User: The target is a response regulator transcription factor from Eggerthellaceae.

Target sequence: SRDRRGERDLEARVCLAAARYKLSPREQEVLAIWATGHTGAYIEKQLFISKNTVKTHLNHIYAKTKTANREELLELLEALDEQS

Starting antibody Fv: VH: QVQLQQSGAELSKPGASVKMSCKASGYTSLVIYIHWIKQRPGQGLEWIGYITFYKGRTEYNQNFKDKATLTADKSSSTAYMELSSLTSEDSAVYYCARLAPSDDYWGQGTTLTVSS VL: DIQLTQSPSSLAVSAGDNVTMSCKSSQSLDGGDEAGIYLAWYQQKPGQSPKLLIYWADTRASGVPDRFTGSGSGTDFTLTISRVQVEDLAIYYCHQSNSGYTFGGGTKLEIK

This is the structural model for those sequences.
Amino acid sequence: SRDRRGERDLEARVCLAAARYKLSPREQEVLAIWATGHTGAYIEKQLFISKNTVKTHLNHIYAKTKTANREELLELLEALDEQS
Amino acid sequence: QVQLQQSGAELSKPGASVKMSCKASGYTSLVIYIHWIKQRPGQGLEWIGYITFYKGRTEYNQNFKDKATLTADKSSSTAYMELSSLTSEDSAVYYCARLAPSDDYWGQGTTLTVSS
Amino acid sequence: DIQLTQSPSSLAVSAGDNVTMSCKSSQSLDGGDEAGIYLAWYQQKPGQSPKLLIYWADTRASGVPDRFTGSGSGTDFTLTISRVQVEDLAIYYCHQSNSGYTFGGGTKLEIK
Repeated sequence: SRDRRGERDLEARVCLAAARYKLSPREQEVLAIWATGHTGAYIEKQLFISKNTVKTHLNHIYAKTKTANREELLELLEALDEQS
Repeated sequence: QVQLQQSGAELSKPGASVKMSCKASGYTSLVIYIHWIKQRPGQGLEWIGYITFYKGRTEYNQNFKDKATLTADKSSSTAYMELSSLTSEDSAVYYCARLAPSDDYWGQGTTLTVSS
Repeated sequence: DIQLTQSPSSLAVSAGDNVTMSCKSSQSLDGGDEAGIYLAWYQQKPGQSPKLLIYWADTRASGVPDRFTGSGSGTDFTLTISRVQVEDLAIYYCHQSNSGYTFGGGTKLEIK
């Protein structure tokens, strides 16, 4: 689709965030889905993990990136890309 | 180790404007939202708005859109709030804060007294 | 805009009692996704700046004693303080950042 460029850009930003903030491989997978706007329930199904496990991964992501919510996290991902 | 240091107490007259500051130090985040909160004597906390250092983006509580103006100077890591057309209702302690789970810090507050 | 209604507005208890206070949101905070509940509780002691106690509805901030417990989802949230101590005298505020940023009206806790 016409959004294939946007998907590649997002994956690259998530990869940069994982490297910069030392996210685990599982946290990187969770971030990749979360950053697209999907629900936690969707992550549960896609990754075969419990609700509490999704919450724990998101908590660790927020703690490591020092962001408060999805809006701040998405703005952080934009800022990382602009450091090219 | 993150600190938010606010400017000192202000005494102003009705109809005037005042500008207060909030200097952030010790932070390591690429994006920082600085929130401003009002607290009148004996009353609760009212969210005014935020500003980011990254792109200077702001969001305001609708009740404060015609009262408060938020600006920031990234090079000095300082956020500012200007309150205009002051009335006695603006007499309060004003806090700046970073509201994030592992990065929650509040300034000490700036007391504004508006009296004729 | 999301409104947060706290109850009771005040209460007085004896040291050692257990206390529960409520925060009710005008809109569901999880939107069907409990992983995105950005509901927090703050403590403000007399003459001090507020301090974060609980975030994500039920997660204690660093250094907060385990006698402080947050719970809830959807529109109904609670803060419980077990074995209340004299230093817990404060006003407690809930806060949401799911849509905009909103503080509740506060619950004042007094120790007899």

Expert: All structures and outcomes here are computed rather than measured, and may not reflect real binding.

User: I number each chain sequentially, with H: for heavy, L: for light and no prefix for the target. The first candidate is H:L30→I/H:K55→R/L:S97→R. H:L30 lies against L76, A79, L80 and Q83, H:K55 pairs with E82, and L:S97 grazes N69. If built, would it outbind the starting design?

Expert: Most likely, yes, so it becomes the working design. H:I30 keeps the same neighbours, H:R55 forms salt bridges with E78 and E82, and the L:R97 backbone hydrogen-bonds to N69. Arginine's broad charged tip plausibly suits these clustered glutamates, though the mutations share the credit.

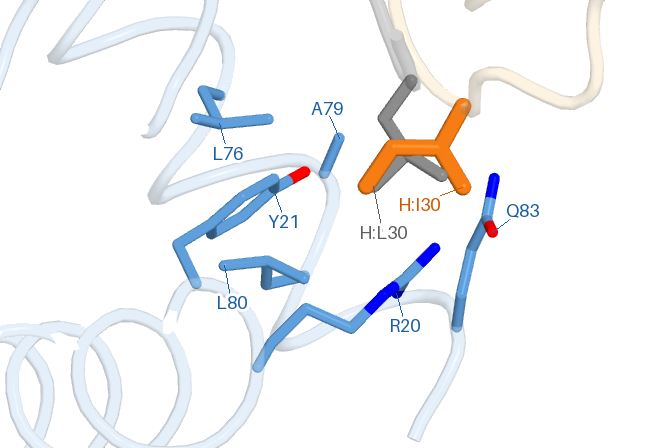
H:L30→I near L76, A79, L80 and Q83, with the old side chain gray, the new one orange and target residues blue. In every panel, a dashed line is a polar contact in that particular model; the text goes by what most predictions agree on, which may be fewer bonds.

User: H:T52 has no lasting target contact, while H:S102 touches A63 and hydrogen-bonds to its backbone. How should H:T52→L/H:S102→T affect affinity?

Expert: Predicted affinity decreases. H:T102 preserves serine's contacts, and H:L52 reaches E75 as H:Y54 loses it. Leucine may be a poor neighbour for that carboxylate.

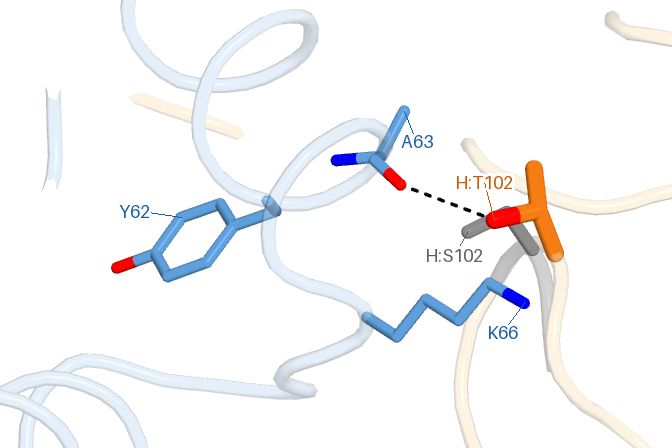
H:S102→T beside Y62, A63 and K66.

User: Does H:R57→T/H:S102→A/L:G36→Y make the binder stickier? H:R57 pairs with E75, H:S102 bonds to A63, and L:G36 skims W34.

Expert: No, it is predicted to be far less sticky. L:Y36 meets G40, V54, K55 and L58 and hydrogen-bonds to E44. But H:T57 cannot keep the salt bridge, H:A102 trades its hydrogen bond for contact with N59, and H:I30 leaves L76 and A79. These losses apparently outweigh the added surface.

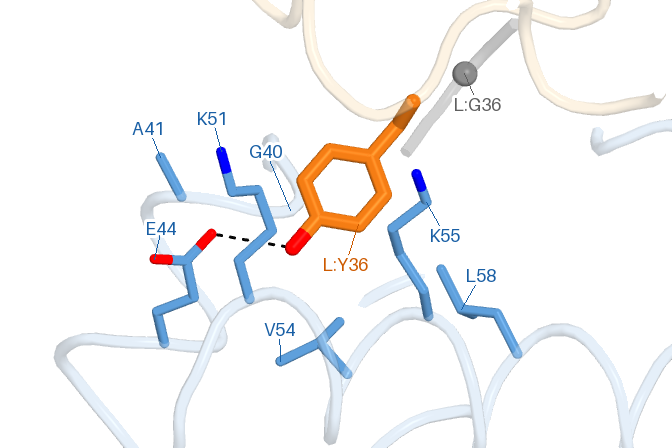
L:G36→Y among G40, E44, V54, K55 and L58.

User: In heavy CDR3, H:P101 rests on A68 and H:S102 on A63. Is H:P101→D/H:S102→Y likely to reinforce the interaction?

Expert: No, it is likely to undermine it badly. H:Y102 contacts Y62 and A63 and bonds to the T67 backbone, but H:D101 finds no stable partner and H:D103 loses K66. Proline's rigid, nonpolar ring probably suits A68 better than a charge does.

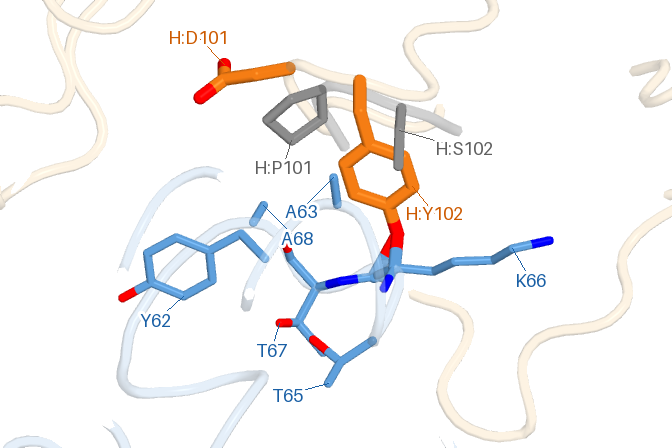
H:P101→D/H:S102→Y near Y62, A63, T67 and A68.

User: H:R98 hydrogen-bonds to the K66 backbone, close to where H:P101 meets A68. Which should bind more tightly, H:R98→P/H:P101→K or the working design?

Expert: The working design, by a wide predicted margin. The candidate cannot be placed reliably, so its contacts are unknown. Proline cannot donate arginine's hydrogen bond, and relocating a proline may reshape the loop.

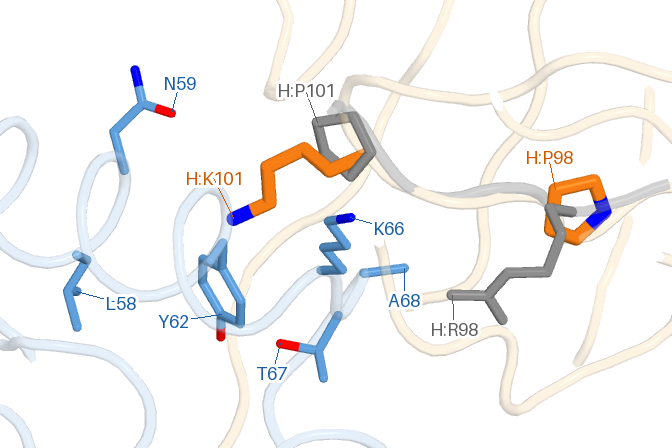
H:R98→P/H:P101→K laid onto the earlier design's pose, near K66, T67 and A68.

User: H:R55 forms salt bridges with E78 and E82, and L:E34 with K51. Would H:R55→Y/L:E34→D beat the working design?

Expert: Probably not; it would fall short. L:D34 still pairs with K51. H:Y55 lies along E75, E78 and E82, hydrogen-bonding to E82, while H:Y54 loses E75. A neutral ring seems a weaker match for this acidic helix than a positive charge.

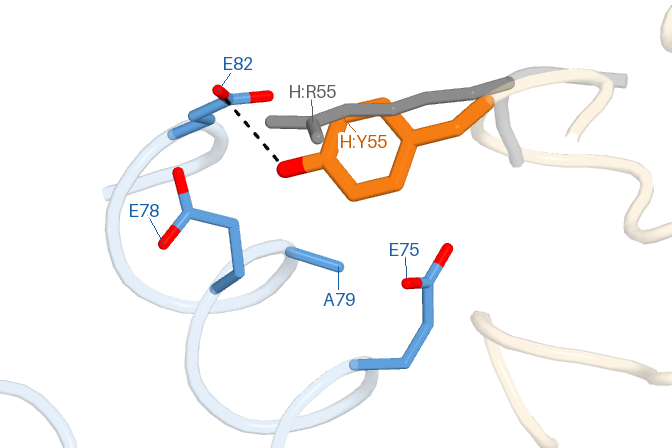
H:R55→Y facing E75, E78 and E82.

User: Evaluate H:Y54→K/H:A100→G. H:Y54 covers E75 and A79 and hydrogen-bonds to E82; H:A100 sits against T67 and A68.

Expert: Predicted affinity drops sharply, and the binder shifts position. H:K54 only brushes A79 and E82, H:G100 loses its hold, H:I30 leaves L76 and L80, and H:R98 loses its bond to K66. Despite the nearby acids, lysine may be unable to replace a ring, and glycine may loosen the loop.

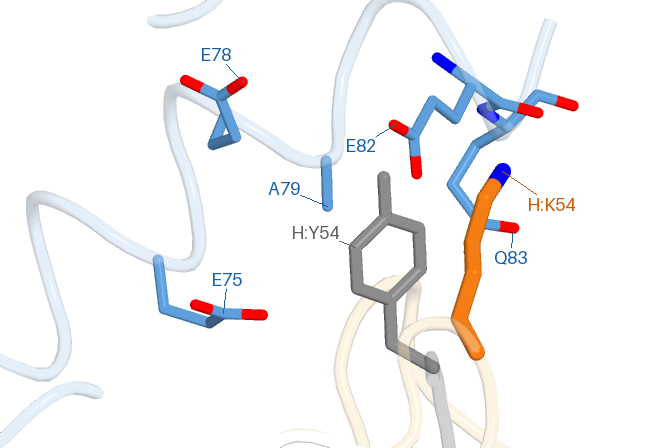
H:Y54→K near E75, A79 and E82.

User: Is H:I30→V/H:Y54→H stickier? H:I30 contacts L76, A79, L80 and Q83, beside H:Y54 on E75, A79 and E82.

Expert: Yes, stickier in the prediction, and it becomes the working design. H:V30 keeps A79 and Q83, H:H54 rests on E75 and hydrogen-bonds to it, and L:D33 picks up W34. Histidine retains a ring that can donate a hydrogen bond, and the smaller pair may fit the helix more comfortably.

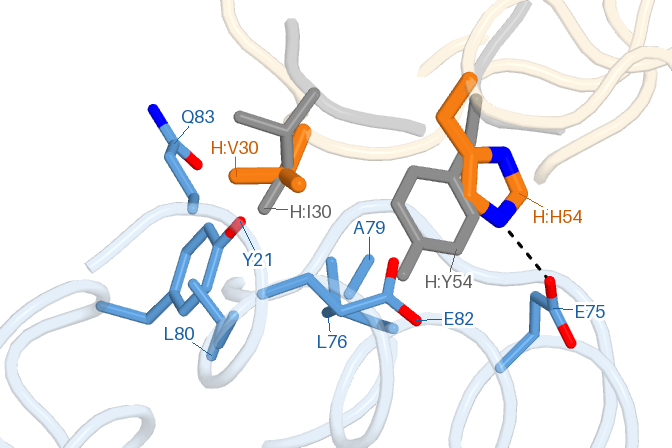
H:I30→V/H:Y54→H along E75, A79, E82 and Q83.

User: H:S29 lies at the fringe of Y21 and T65, H:V30 touches A79 and Q83, and L:A35 touches W34. Is H:S29→F/H:V30→I/L:A35→I likely to strengthen binding?

Expert: No, it is likely to weaken it greatly. H:F29 meets K66, H:I30 meets R20 and Q83, and L:I35 meets G40, K51 and K55. Meanwhile H:V31 loses E75, H:A100 loses T67 and H:S102 loses A63. The added bulk may unseat neighbouring residues.

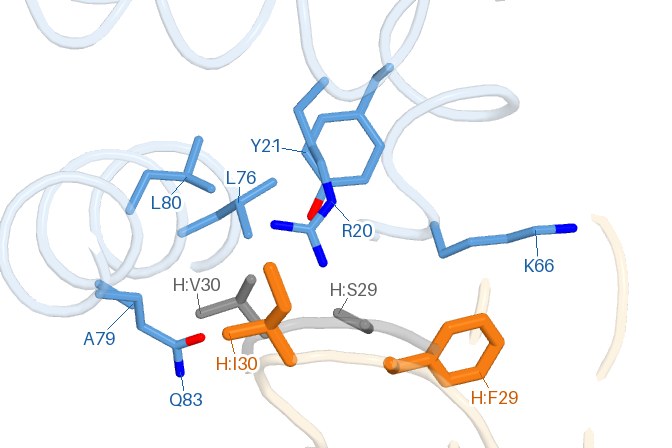
H:S29→F/H:V30→I near R20, Y21, K66 and Q83.

User: H:R55 now pairs with E75 and E82, and L:G36 still skims W34. Compare H:R55→L/L:G36→I with the working design.

Expert: The working design is expected to bind much more tightly. L:I36 reaches W34, K55 and L58, but H:L55 holds nothing steadily and H:V30 loses A79 and Q83. Removing the charge is a plausible cause, as is enlarging the glycine.

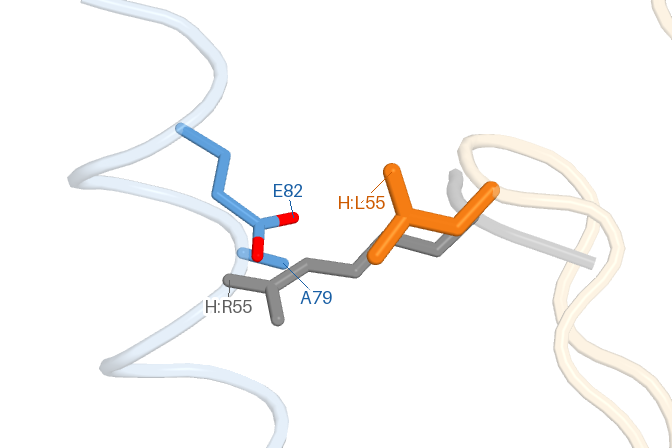
H:R55→L near A79 and E82, with the old binder laid onto the new pose.

User: Would H:T52→L/L:E34→G come out ahead? H:T52 is still without a regular partner, and L:E34 pairs with K51.

Expert: Probably not; predicted binding is weaker. H:L52 again reaches E75, L:G34 gives up the salt bridge, and L:Y38 loses a hydrogen bond to the R70 backbone. Leucine's contact seems insufficient to offset the lost polar interactions.

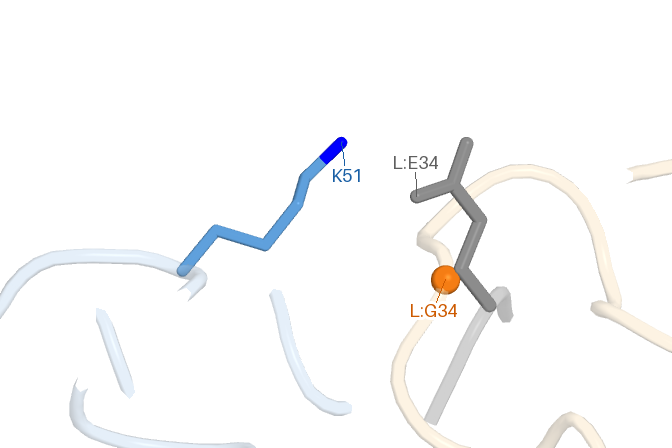
L:E34→G beside K51.

User: Framework residue L:Y55 hydrogen-bonds to N59, and the L:R97 backbone to N69. What should L:Y55→T/L:R97→F do to affinity?

Expert: Predicted affinity increases, making this the working design. L:T55 lets go of the target, while L:F97 keeps the N69 bond and adds contact with A68. H:H54 moves from E75 to A79 and E82. Covering A68's methyl group with a nonpolar ring may help, though neither mutation is tested alone.

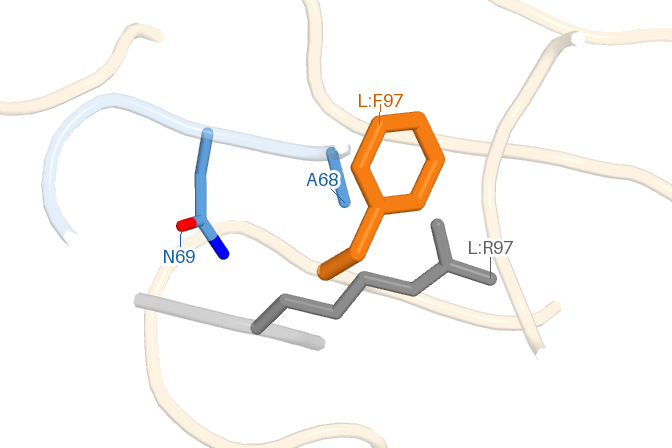
L:R97→F beside A68 and N69.

User: H:A100 touches A68, and H:S102 touches A63. Does H:A100→T/H:S102→T add stickiness?

Expert: No, it is predicted to be about equally sticky, so the working design stays. H:T100 meets K66 instead, and H:T102 remains on A63. H:H54 returns to E75, H:V31 gains L76, and H:R98 loses a salt bridge with E72. The gains and losses may simply cancel.

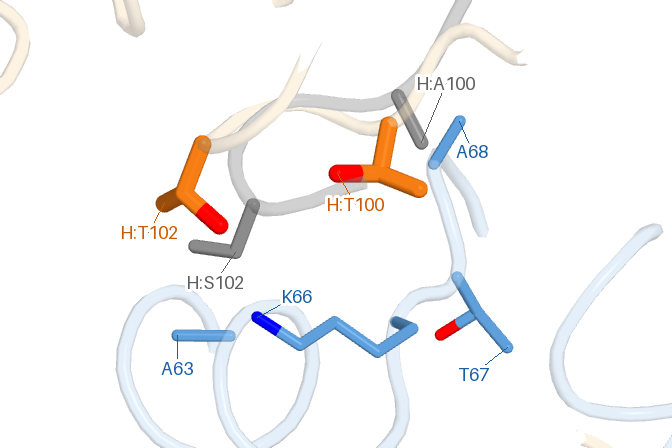
H:A100→T/H:S102→T near A63, K66 and A68.

User: Is H:S29→F/H:P101→A/H:S102→T likely to reinforce the interaction? H:S29 grazes K66, H:P101 rests on A68, and H:S102 on A63.

Expert: No, it is likely to undermine it. H:F29 leans on K66, H:T102 keeps A63, and H:A101 makes a backbone hydrogen bond with T67. However, both H:A100 and H:A101 are now off A68, perhaps because the loop needs proline's stiffness.

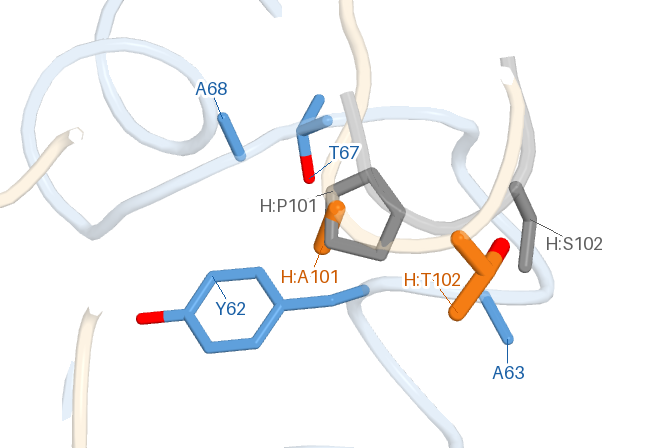
H:P101→A/H:S102→T near A63, T67 and A68.

User: H:S29 and L:G31 make only glancing contact, with K66 and R70 respectively. Which should bind more tightly, H:S29→F/L:G31→Y or the working design?

Expert: The working design, by far, in the prediction. No trustworthy binding position emerges for the candidate. Large rings may not fit at these edges, but there are no contacts to confirm that.

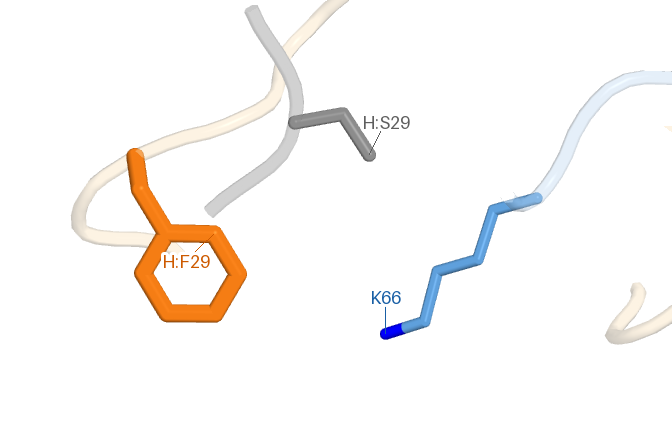
H:S29→F laid onto the earlier design's pose, beside K66.

User: Would H:S29→F/H:A100→T beat the working design? The serine grazes K66, and the alanine touches A68.

Expert: Probably not; it would fall far short, and its placement is again uncertain. H:A100→T was tolerated alongside H:S102→T, so suspicion falls on H:F29 or on this pairing. Both new residues meet K66 in other candidates and might compete for space.

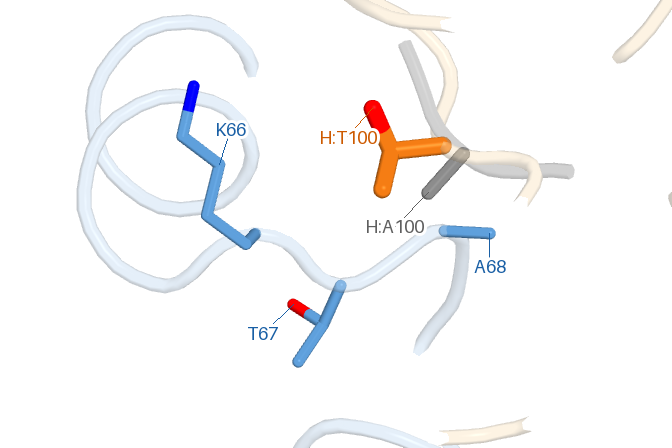
H:A100→T near K66, T67 and A68.

User: Evaluate L:E34→M/L:F97→W. L:E34 now lies against W34, while L:F97 covers A68 and bonds through its backbone to N69.

Expert: Predicted affinity falls steeply. L:M34 meets A41 and K51 with no charge to offer the lysine. L:W97 touches A68 and hydrogen-bonds to its backbone, but the N69 bond goes, H:A100 loses A68, and H:S102 loses A63. The larger ring may crowd heavy CDR3.

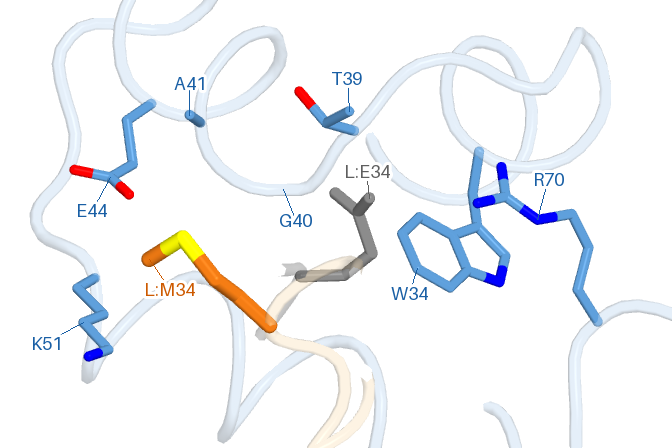
L:E34→M near W34, A41 and K51.

User: Is H:S29→F/H:P101→A/L:F97→R stickier? H:S29 skims K66, H:P101 and L:F97 both touch A68, and L:F97 bonds to N69.

Expert: No, it is expected to be much less sticky. H:F29 contacts Y21 and K66, H:A101 moves to Y62, and H:A100 loses A68. L:R97 keeps phenylalanine's contacts. A weaker heavy-chain hold on A68 may contribute, but the contacts do not fully explain the size of the drop.

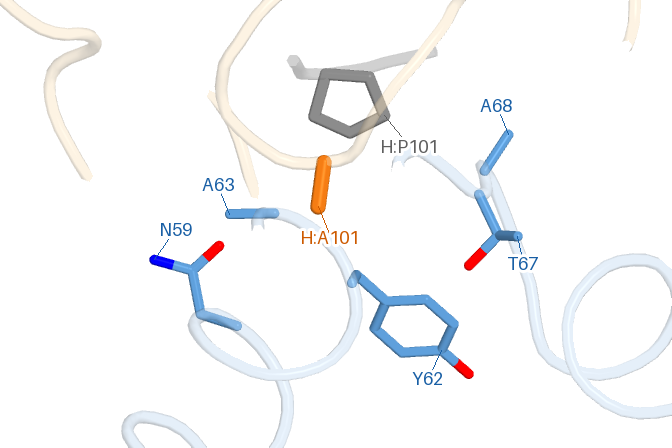
H:P101→A near Y62, T67 and A68.

User: Which design is best overall?

Expert: The working design obtained with L:Y55→T/L:R97→F. Relative to the start it carries H:L30→V/H:Y54→H/H:K55→R/L:Y55→T/L:S97→F. It is predicted to bind far better, with a confidently modelled interface.

Its sequence: VH: QVQLQQSGAELSKPGASVKMSCKASGYTSVVIYIHWIKQRPGQGLEWIGYITFHRGRTEYNQNFKDKATLTADKSSSTAYMELSSLTSEDSAVYYCARLAPSDDYWGQGTTLTVSS VL: DIQLTQSPSSLAVSAGDNVTMSCKSSQSLDGGDEAGIYLAWYQQKPGQSPKLLITWADTRASGVPDRFTGSGSGTDFTLTISRVQVEDLAIYYCHQFNSGYTFGGGTKLEIK

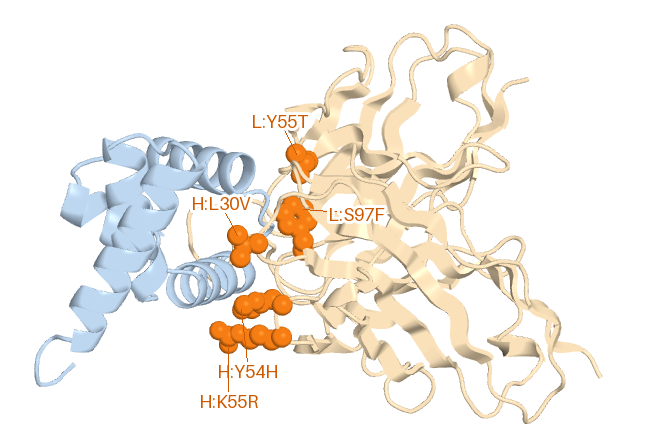
The whole final complex, with the target pale blue, the binder pale orange and side chains that differ from the start as orange spheres.

User: What does this target want from a binder?

Expert: The predictions favor positive charge facing its acidic helix: H:R55 for E75, E78 and E82, H:R57 for E71, and H:R98 for E72, with H:R98 also bonding to the K66 backbone. Beside A79 they favor a compact nonpolar residue such as H:V30 and a hydrogen-bonding ring such as H:H54.

Around A63 and the K66–N69 loop, they favor a small, stiff heavy CDR3, with H:A100 and H:P101 on A68 and serine, or possibly threonine, at H:102. L:F97 adds nonpolar cover for A68, while its backbone and L:Y101 hydrogen-bond to N69. L:Y38 holds Y62, and L:E34 lies against W34.

They disfavor removing the arginine at H:55 or H:57, replacing H:P101 or L:E34, and introducing H:F29, H:L52, L:W97 or bulk at L:G36. Every mutation came with others, so these are inferences about individual positions. Extra contact alone is a poor guide, since larger side chains often gain neighbours while established contacts disappear.